The target is a YopX protein domain-containing protein from Lachnospiraceae.

Target sequence: MRNITFAIYKGIEYSAGIKKDGRIVLRSEDDASKKEGFVEKEIGNNRIYIKYVQKDEIEEIYDKKTYAVYEGYKFIVVDETEKQILILTMNGDYQEWIRLGMECIDKGMYQKWINKNEAEIEVLKEKI

Starting minibinder: MSEKEKRLEEVLLQIRFMKLMIKYAREDYEESIKEGGEPDYDAELRLKRAEKELKEYIKKNLN

Backbone model:
């Protein structure tokens, strides 16, 4: 769940944050974003591209709750990269989660990184 | 297992889940500071809300 807030800027969805002064920070992992005025930032060993914009430049801003249907089961999505999602369940069907190759991260909690193309993704948007 | 023991396990599982969600919210808050020198306001609010919700859940279900 690293990226919960998203904004549509010039027709493209970006991960977003809201600064205390009301500016919107947009985040991209795509190098092509430099052509759109995003500035590279290094956070540890990672590259990210950011741009500060005013709220009136934003078409939409919303929070996302993401679910994945994977192997016939519905999971919550708690993290995401460009191509992968981290699915999590607290359902009591532990034998099934082990069969699906999920990792037990705490008593009763199982997770797995899967490719986005392995699941049917459901997104619930809540406008801010 | 008694009904009381089953309910306690459900409460403890929920607490573990809420603690995981707080961990993620804290990571988001801290990452926003690294990006911009100051936290994202929405990330800060989400972290504080998550912490408050866990505290209230424990009070209601374990005390």
């Amino acid at each position: 769940m690293r990226n919960i807030t998203f904004a549509i800027y010039k027709g493209i969805e970006y991960s977003a944050g809201i600064k205390k002064d009301g500016r919107i920070v947009l985040r991209s992992e795509d190098d092509a974003s430099k052509k759109e005025g995003f500035v590279e930032k290094e956070i540890g060993n990672n590259r990210i591209y950011i741009k500060y914009v005013q709220k009136d430049e934003i078409e939409e801003i919303y929070d996302k709750k993401t679910y994945a249907v994977y192997e016939g089961y519905k999971f919550i999505v708690v993290d995401e990269t460009e191509k992968q999602i981290l699915i999590l369940t607290m359902n009591g069907d532990y034998q099934e989660w082990i069969r699906l190759g999920m990792e037990c991260i705490d008593k009763g909690m199982y997770q797995k990184w899967i490719n986005k193309n392995e699941a049917e993704i459901e997104v619930l948007k809540e406008k801010i | 297992m008694s009904e009381k023991e089953k309910r306690l396990e459900e409460v403890l599982l929920q607490i573990r889940f809420m603690k995981l969600m707080i961990k993620y919210a804290r990571e988001d808050y801290e990452e926003s500071i690294k990006e911009g020198g100051e936290p994202d306001y929405d990330a800060e609010l989400r972290l504080k809300r998550a912490e408050k919700e866990l505290k209230e859940y424990i009070k209601k279900n374990l005390n």

Every structure and binding effect described here is a computer prediction, not a measurement.

## Variant 1: D42A

The binder's D42, in helix 2, rests against target G17 and I18 and hydrogen-bonds to T5 and the I18 backbone. With alanine there, predicted binding is reduced. A42 still touches I18 but has no side-chain hydrogen bonds, which probably explains the drop. Nearby, binder D40 gains a bond to the I18 backbone but loses its salt bridge to target K19. The starting design remains the current lead.

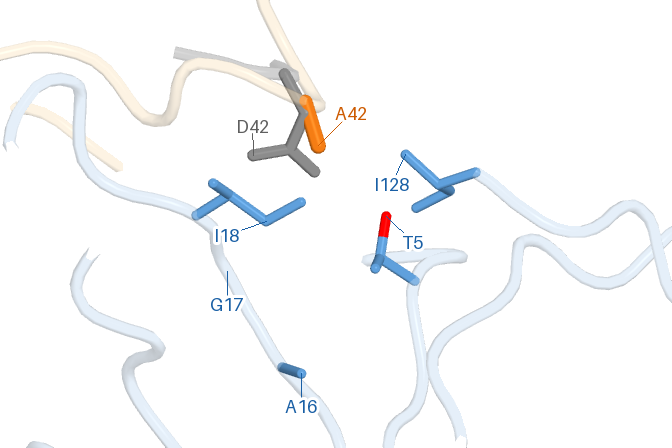
D42A beside target T5, G17 and I18, with the old side chain gray, the new one orange and target residues blue. Here and below, any dashes link polar atoms that lie close in one sampled model; only those that persist from model to model count as bonds in the text.

## Variant 2: F17V

F17, in binder helix 1, lies on a hydrophobic patch formed by target I76, L88 and M90. The valine variant is predicted to bind more weakly. It cannot be placed reliably on the target, but a short, β-branched side chain plausibly covers too little of the patch and suits the helix less well.

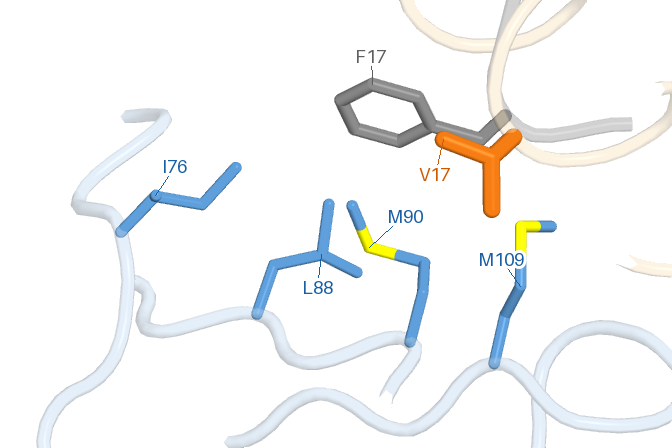
F17V with target I76, L88, M90 and M109.

## Variant 3: E27D

Binder E27, also in helix 1, has no consistent partner on the target. Shortening it to aspartate leaves predicted binding unchanged. D27 finds no partner either, and the salt bridge from binder R16 to target D106 disappears at no apparent cost.

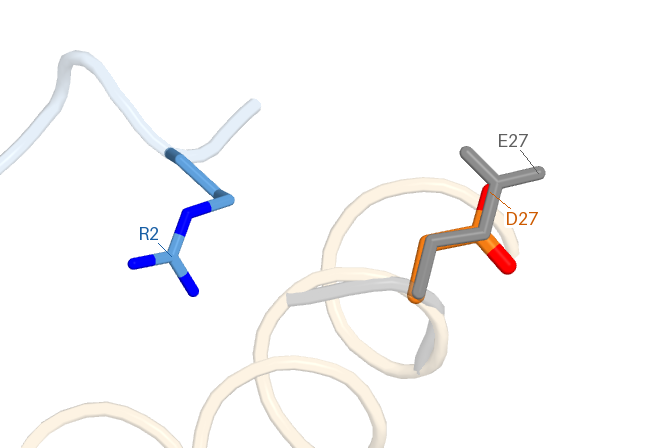
E27D shown with target R2.

## Variant 4: F17Y

This replacement adds a hydroxyl to the binder ring that covers target I76, L88 and M90. Predicted binding stays about the same. Y17 meets the same residues, so, taken with the valine result, the patch seems to favor a large ring while gaining little from the hydroxyl.

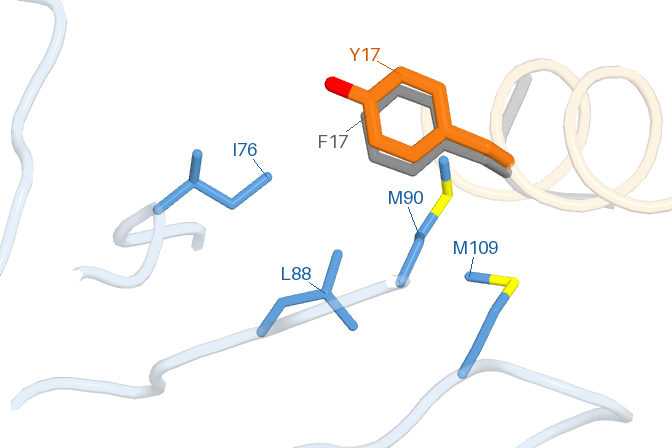
F17Y alongside target I76, L88, M90 and M109.

## Variant 5: D40P

D40, in the loop between the binder's helices, forms salt bridges with target K19 and R27. Proline reduces predicted binding. No dependable model of the complex emerges, so the cause is uncertain: proline removes the charge facing these basic residues, and it may also distort the loop.

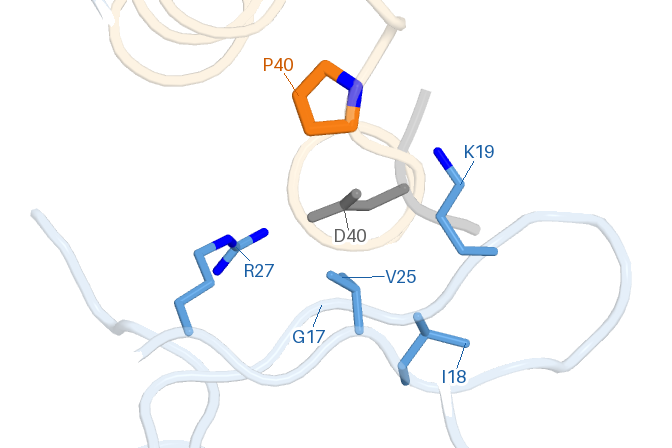
D40P near target G17, K19 and R27.

## Variant 6: R16W

From binder helix 1, R16 lies along target D106 and K107, pairing with the D106 carboxylate and hydrogen-bonding to the K107 backbone. The tryptophan variant is predicted to bind far more weakly, and its position on the target is uncertain. Since variant 3 sheds the salt bridge harmlessly, the likelier problems are a lost backbone bond or a rigid ring that fits poorly here.

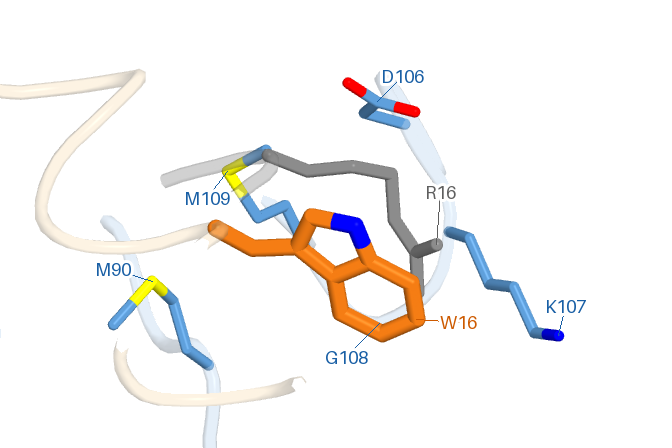
R16W with target D106, K107, G108 and M109.

## Variant 7: Y24D

Y24, in binder helix 1, leans on target V78. Predicted binding is reduced with aspartate. There is no trustworthy bound structure to inspect, but a short, charged side chain is presumably a poor substitute for a ring against nonpolar valine.

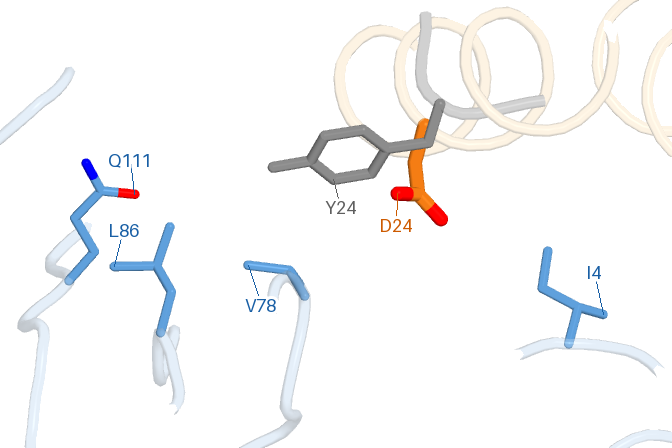
Y24D among target I4, V78, L86 and Q111.

## Variant 8: L20Y

Binder L20 sits a helical turn from F17 and touches target L88 and M109. Tyrosine makes no appreciable difference to predicted binding. Y20 keeps those partners, reaches target I105 and hydrogen-bonds to Q111. The extra contacts bring no benefit, perhaps because the new bond only repays the cost of taking the hydroxyl out of water.

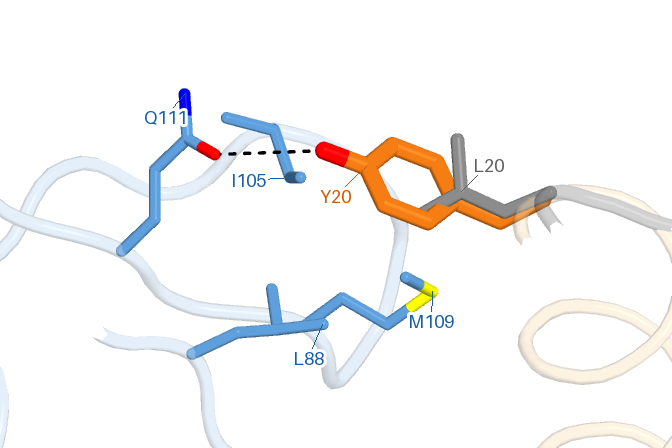
L20Y with target L88, I105, M109 and Q111.

## Variant 9: P39D

P39, in the binder's loop, only grazes target K19. With aspartate, the binder is predicted to bind more weakly. D39 does gain a salt bridge to target K41 and a hydrogen bond to Y52, but the binder shifts, and its K34 and E35 lose their packing against target I43 and R27, respectively. Proline may be useful mainly for holding the loop's shape.

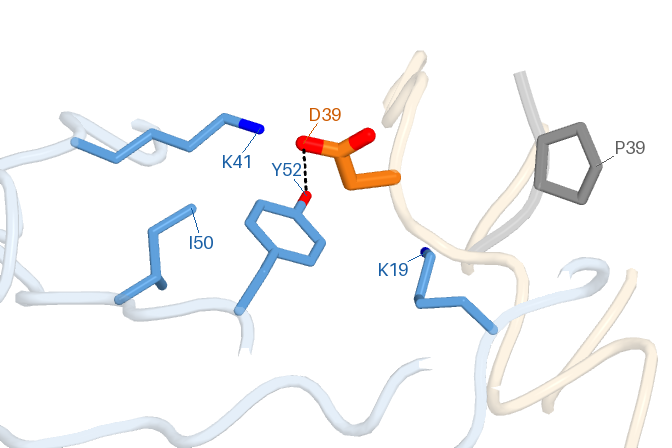
P39D near target K19, K41 and Y52, with the old binder overlaid on the new pose.

## Variant 10: K34W

Near the end of binder helix 1, K34 contacts target I43. Predicted binding is unchanged by tryptophan. W34 also rests on I43, while binder E35 loses its contact with that residue, so the larger side chain may merely redistribute the packing.

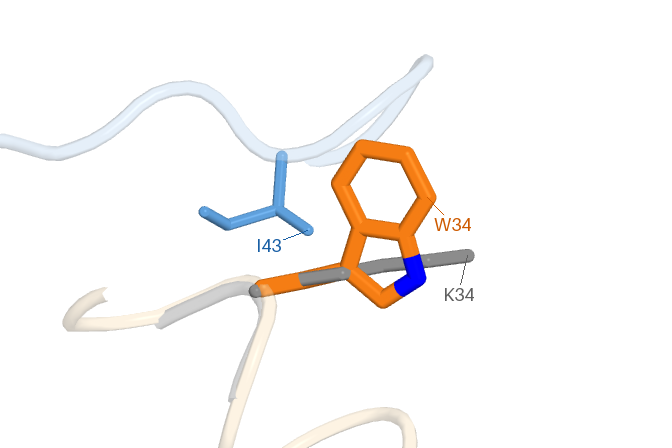
K34W next to target I43.

## Variant 11: D28Q

D28, in binder helix 1, meets M1 and R2 at the target's N-terminus. The glutamine variant is predicted to bind about as well as the current lead. Q28 keeps M1 and trades R2 for I4, suggesting that a negative charge is optional here.

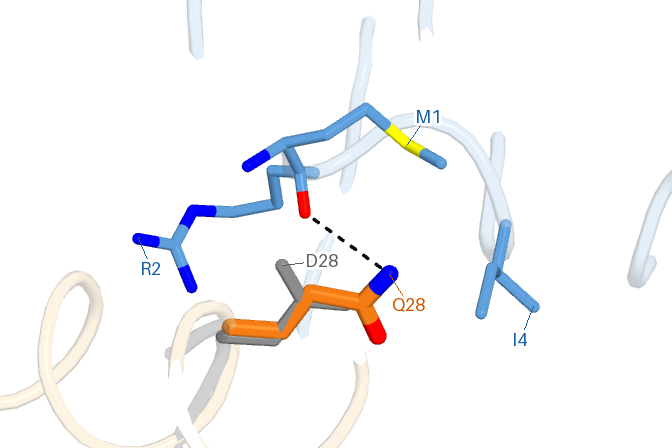
D28Q with target M1, R2 and I4.

## Variant 12: L20Q

Here a polar side chain replaces the binder leucine lying against target L88 and M109. Predicted binding holds steady. Q20 touches target I105 and M109, and binder Y24 gains a hydrogen bond to target Q111. Leucine, tyrosine and glutamine all reach M109, which may be enough at this position.

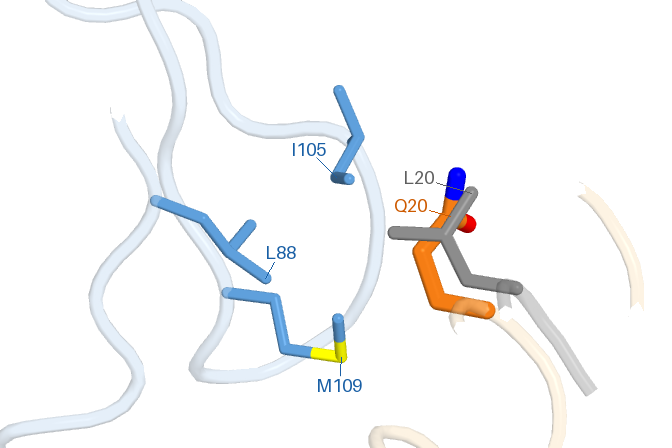
L20Q beside target L88, I105 and M109.

## Variant 13: E27H

Histidine replaces binder E27, which makes no lasting contact with the target. The result is unchanged predicted binding. Despite some rearranged contacts elsewhere, H27 stays unengaged, as aspartate does, so this position probably lies outside the working interface.

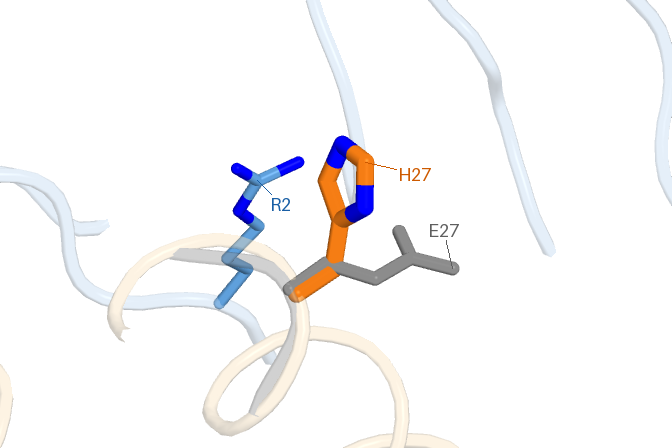
E27H shown with target R2.

## Variant 14: G36D

G36, at the start of the binder's loop, just brushes target Y52. Aspartate improves predicted binding. D36 settles against Y52, hydrogen-bonds to it and forms a salt bridge with target K19. The gain likely comes from placing a carboxylate within reach of partners that glycine, having no side chain, leaves unused. This variant becomes the current lead.

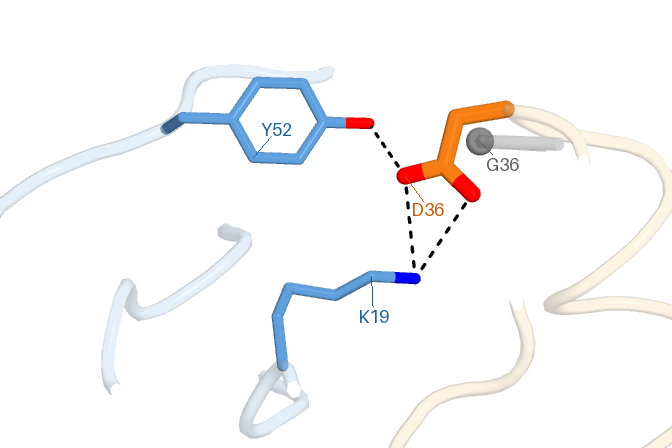
G36D with target K19 and Y52.

## Variant 15: E31L

In the current lead, which carries G36D, E31 of helix 1 touches target M1. The leucine variant is predicted to bind more tightly. L31 lies against target R2, and binder E35 gains a salt bridge to that arginine. Leucine may support the aliphatic part of R2 while leaving its charged tip to E35. The replacement is carried forward with G36D.

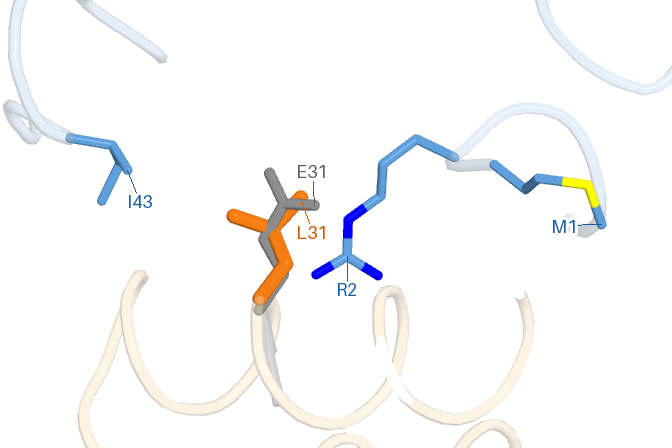
E31L near target M1, R2 and I43.

## Variant 16: E35Y

Binder E35, at the end of helix 1, now forms salt bridges with target R2 and R27 and rests against R27 and I43. Tyrosine leaves predicted binding where it is. Y35 gives up the salt bridges but spreads over target R27, I43, I48 and I50, so added packing apparently offsets the lost charge pairing. The current lead keeps glutamate.

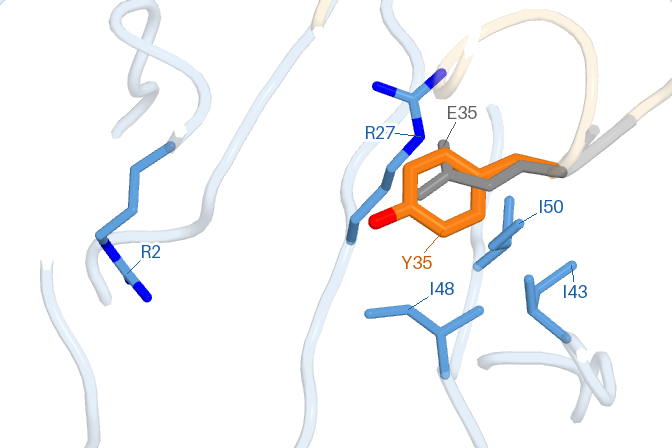
E35Y among target R2, R27, I43, I48 and I50.

## Variant 17: S32W

S32, in binder helix 1, makes only glancing contact with target R2, K19 and R27. Predicted binding is sharply reduced with tryptophan. W32 presses on target R27, I43 and I48, while binder E35 loses its salt bridges to R2 and R27. Losing those is tolerated in variant 16, so crowding by the bulky ring probably contributes too. Serine stays.

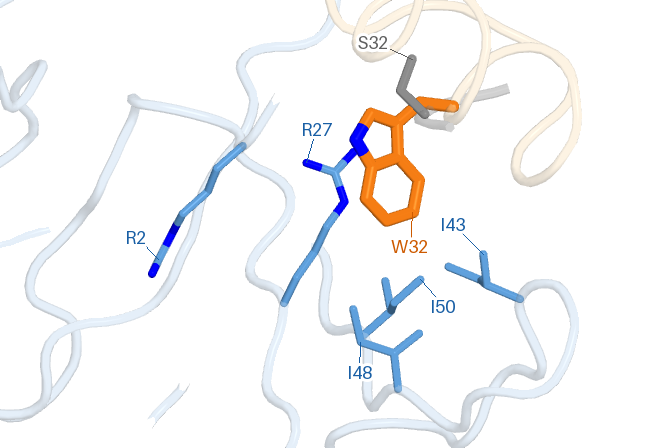
S32W with target R2, R27, I43 and I48.

## Variant 18: D42N

In the current lead, D42 of helix 2 sits against target G17 and I18, with hydrogen bonds to T5 and the I18 backbone. Predicted binding is improved by asparagine, and the replacement is kept. Unlike alanine, N42 preserves hydrogen bonding to T5 and I18. Binder R46 also gains a salt bridge with target D63, while binder D28 and E35 reach target I4 and I48. The site seems to need hydrogen bonding rather than charge, though the contacts do not single out the source of the gain.

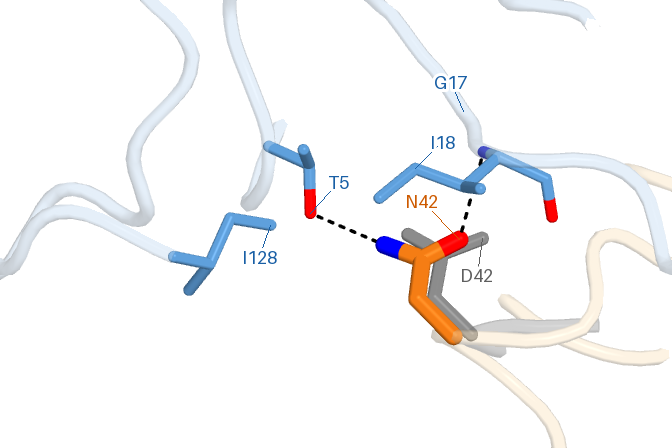
D42N beside target T5, G17, I18 and I128.

## The resulting design

The best design carries E31L/G36D/D42N and is predicted to bind far more tightly than the starting minibinder, with a confidently modelled interface.

Final sequence: MSEKEKRLEEVLLQIRFMKLMIKYAREDYELSIKEDGEPDYNAELRLKRAEKELKEYIKKNLN

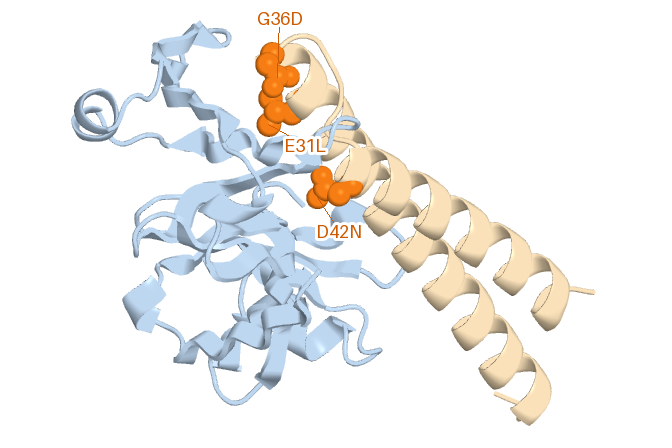
The whole final complex, with the target pale blue, the binder pale orange and the side chains of E31L/G36D/D42N as orange spheres.

Along binder helix 1, the predictions favor an aromatic ring at 17 over target I76, L88 and M90, tyrosine at 24 against V78, and arginine at 16 reaching the K107 backbone. Leucine at 31 suits target R2, and position 35 can use either glutamate's charge or tyrosine's packing. Positions 20, 27, 28 and 34 tolerate the replacements tried without benefiting.

In the binder's loop and helix 2, the predictions favor well-placed polar groups: aspartates at 36 and 40 for the target surface around K19, R27 and Y52, and asparagine at 42 for T5 and the I18 backbone. Proline at 39 is preferred to aspartate.

They disfavor tryptophan at binder 16 or 32, valine at 17, aspartate at 24, proline at 40 and alanine at 42. Lightly contacting residues such as binder S32 and P39 also deserve care, since their replacements make new contacts yet disturb their neighbors and lower predicted binding.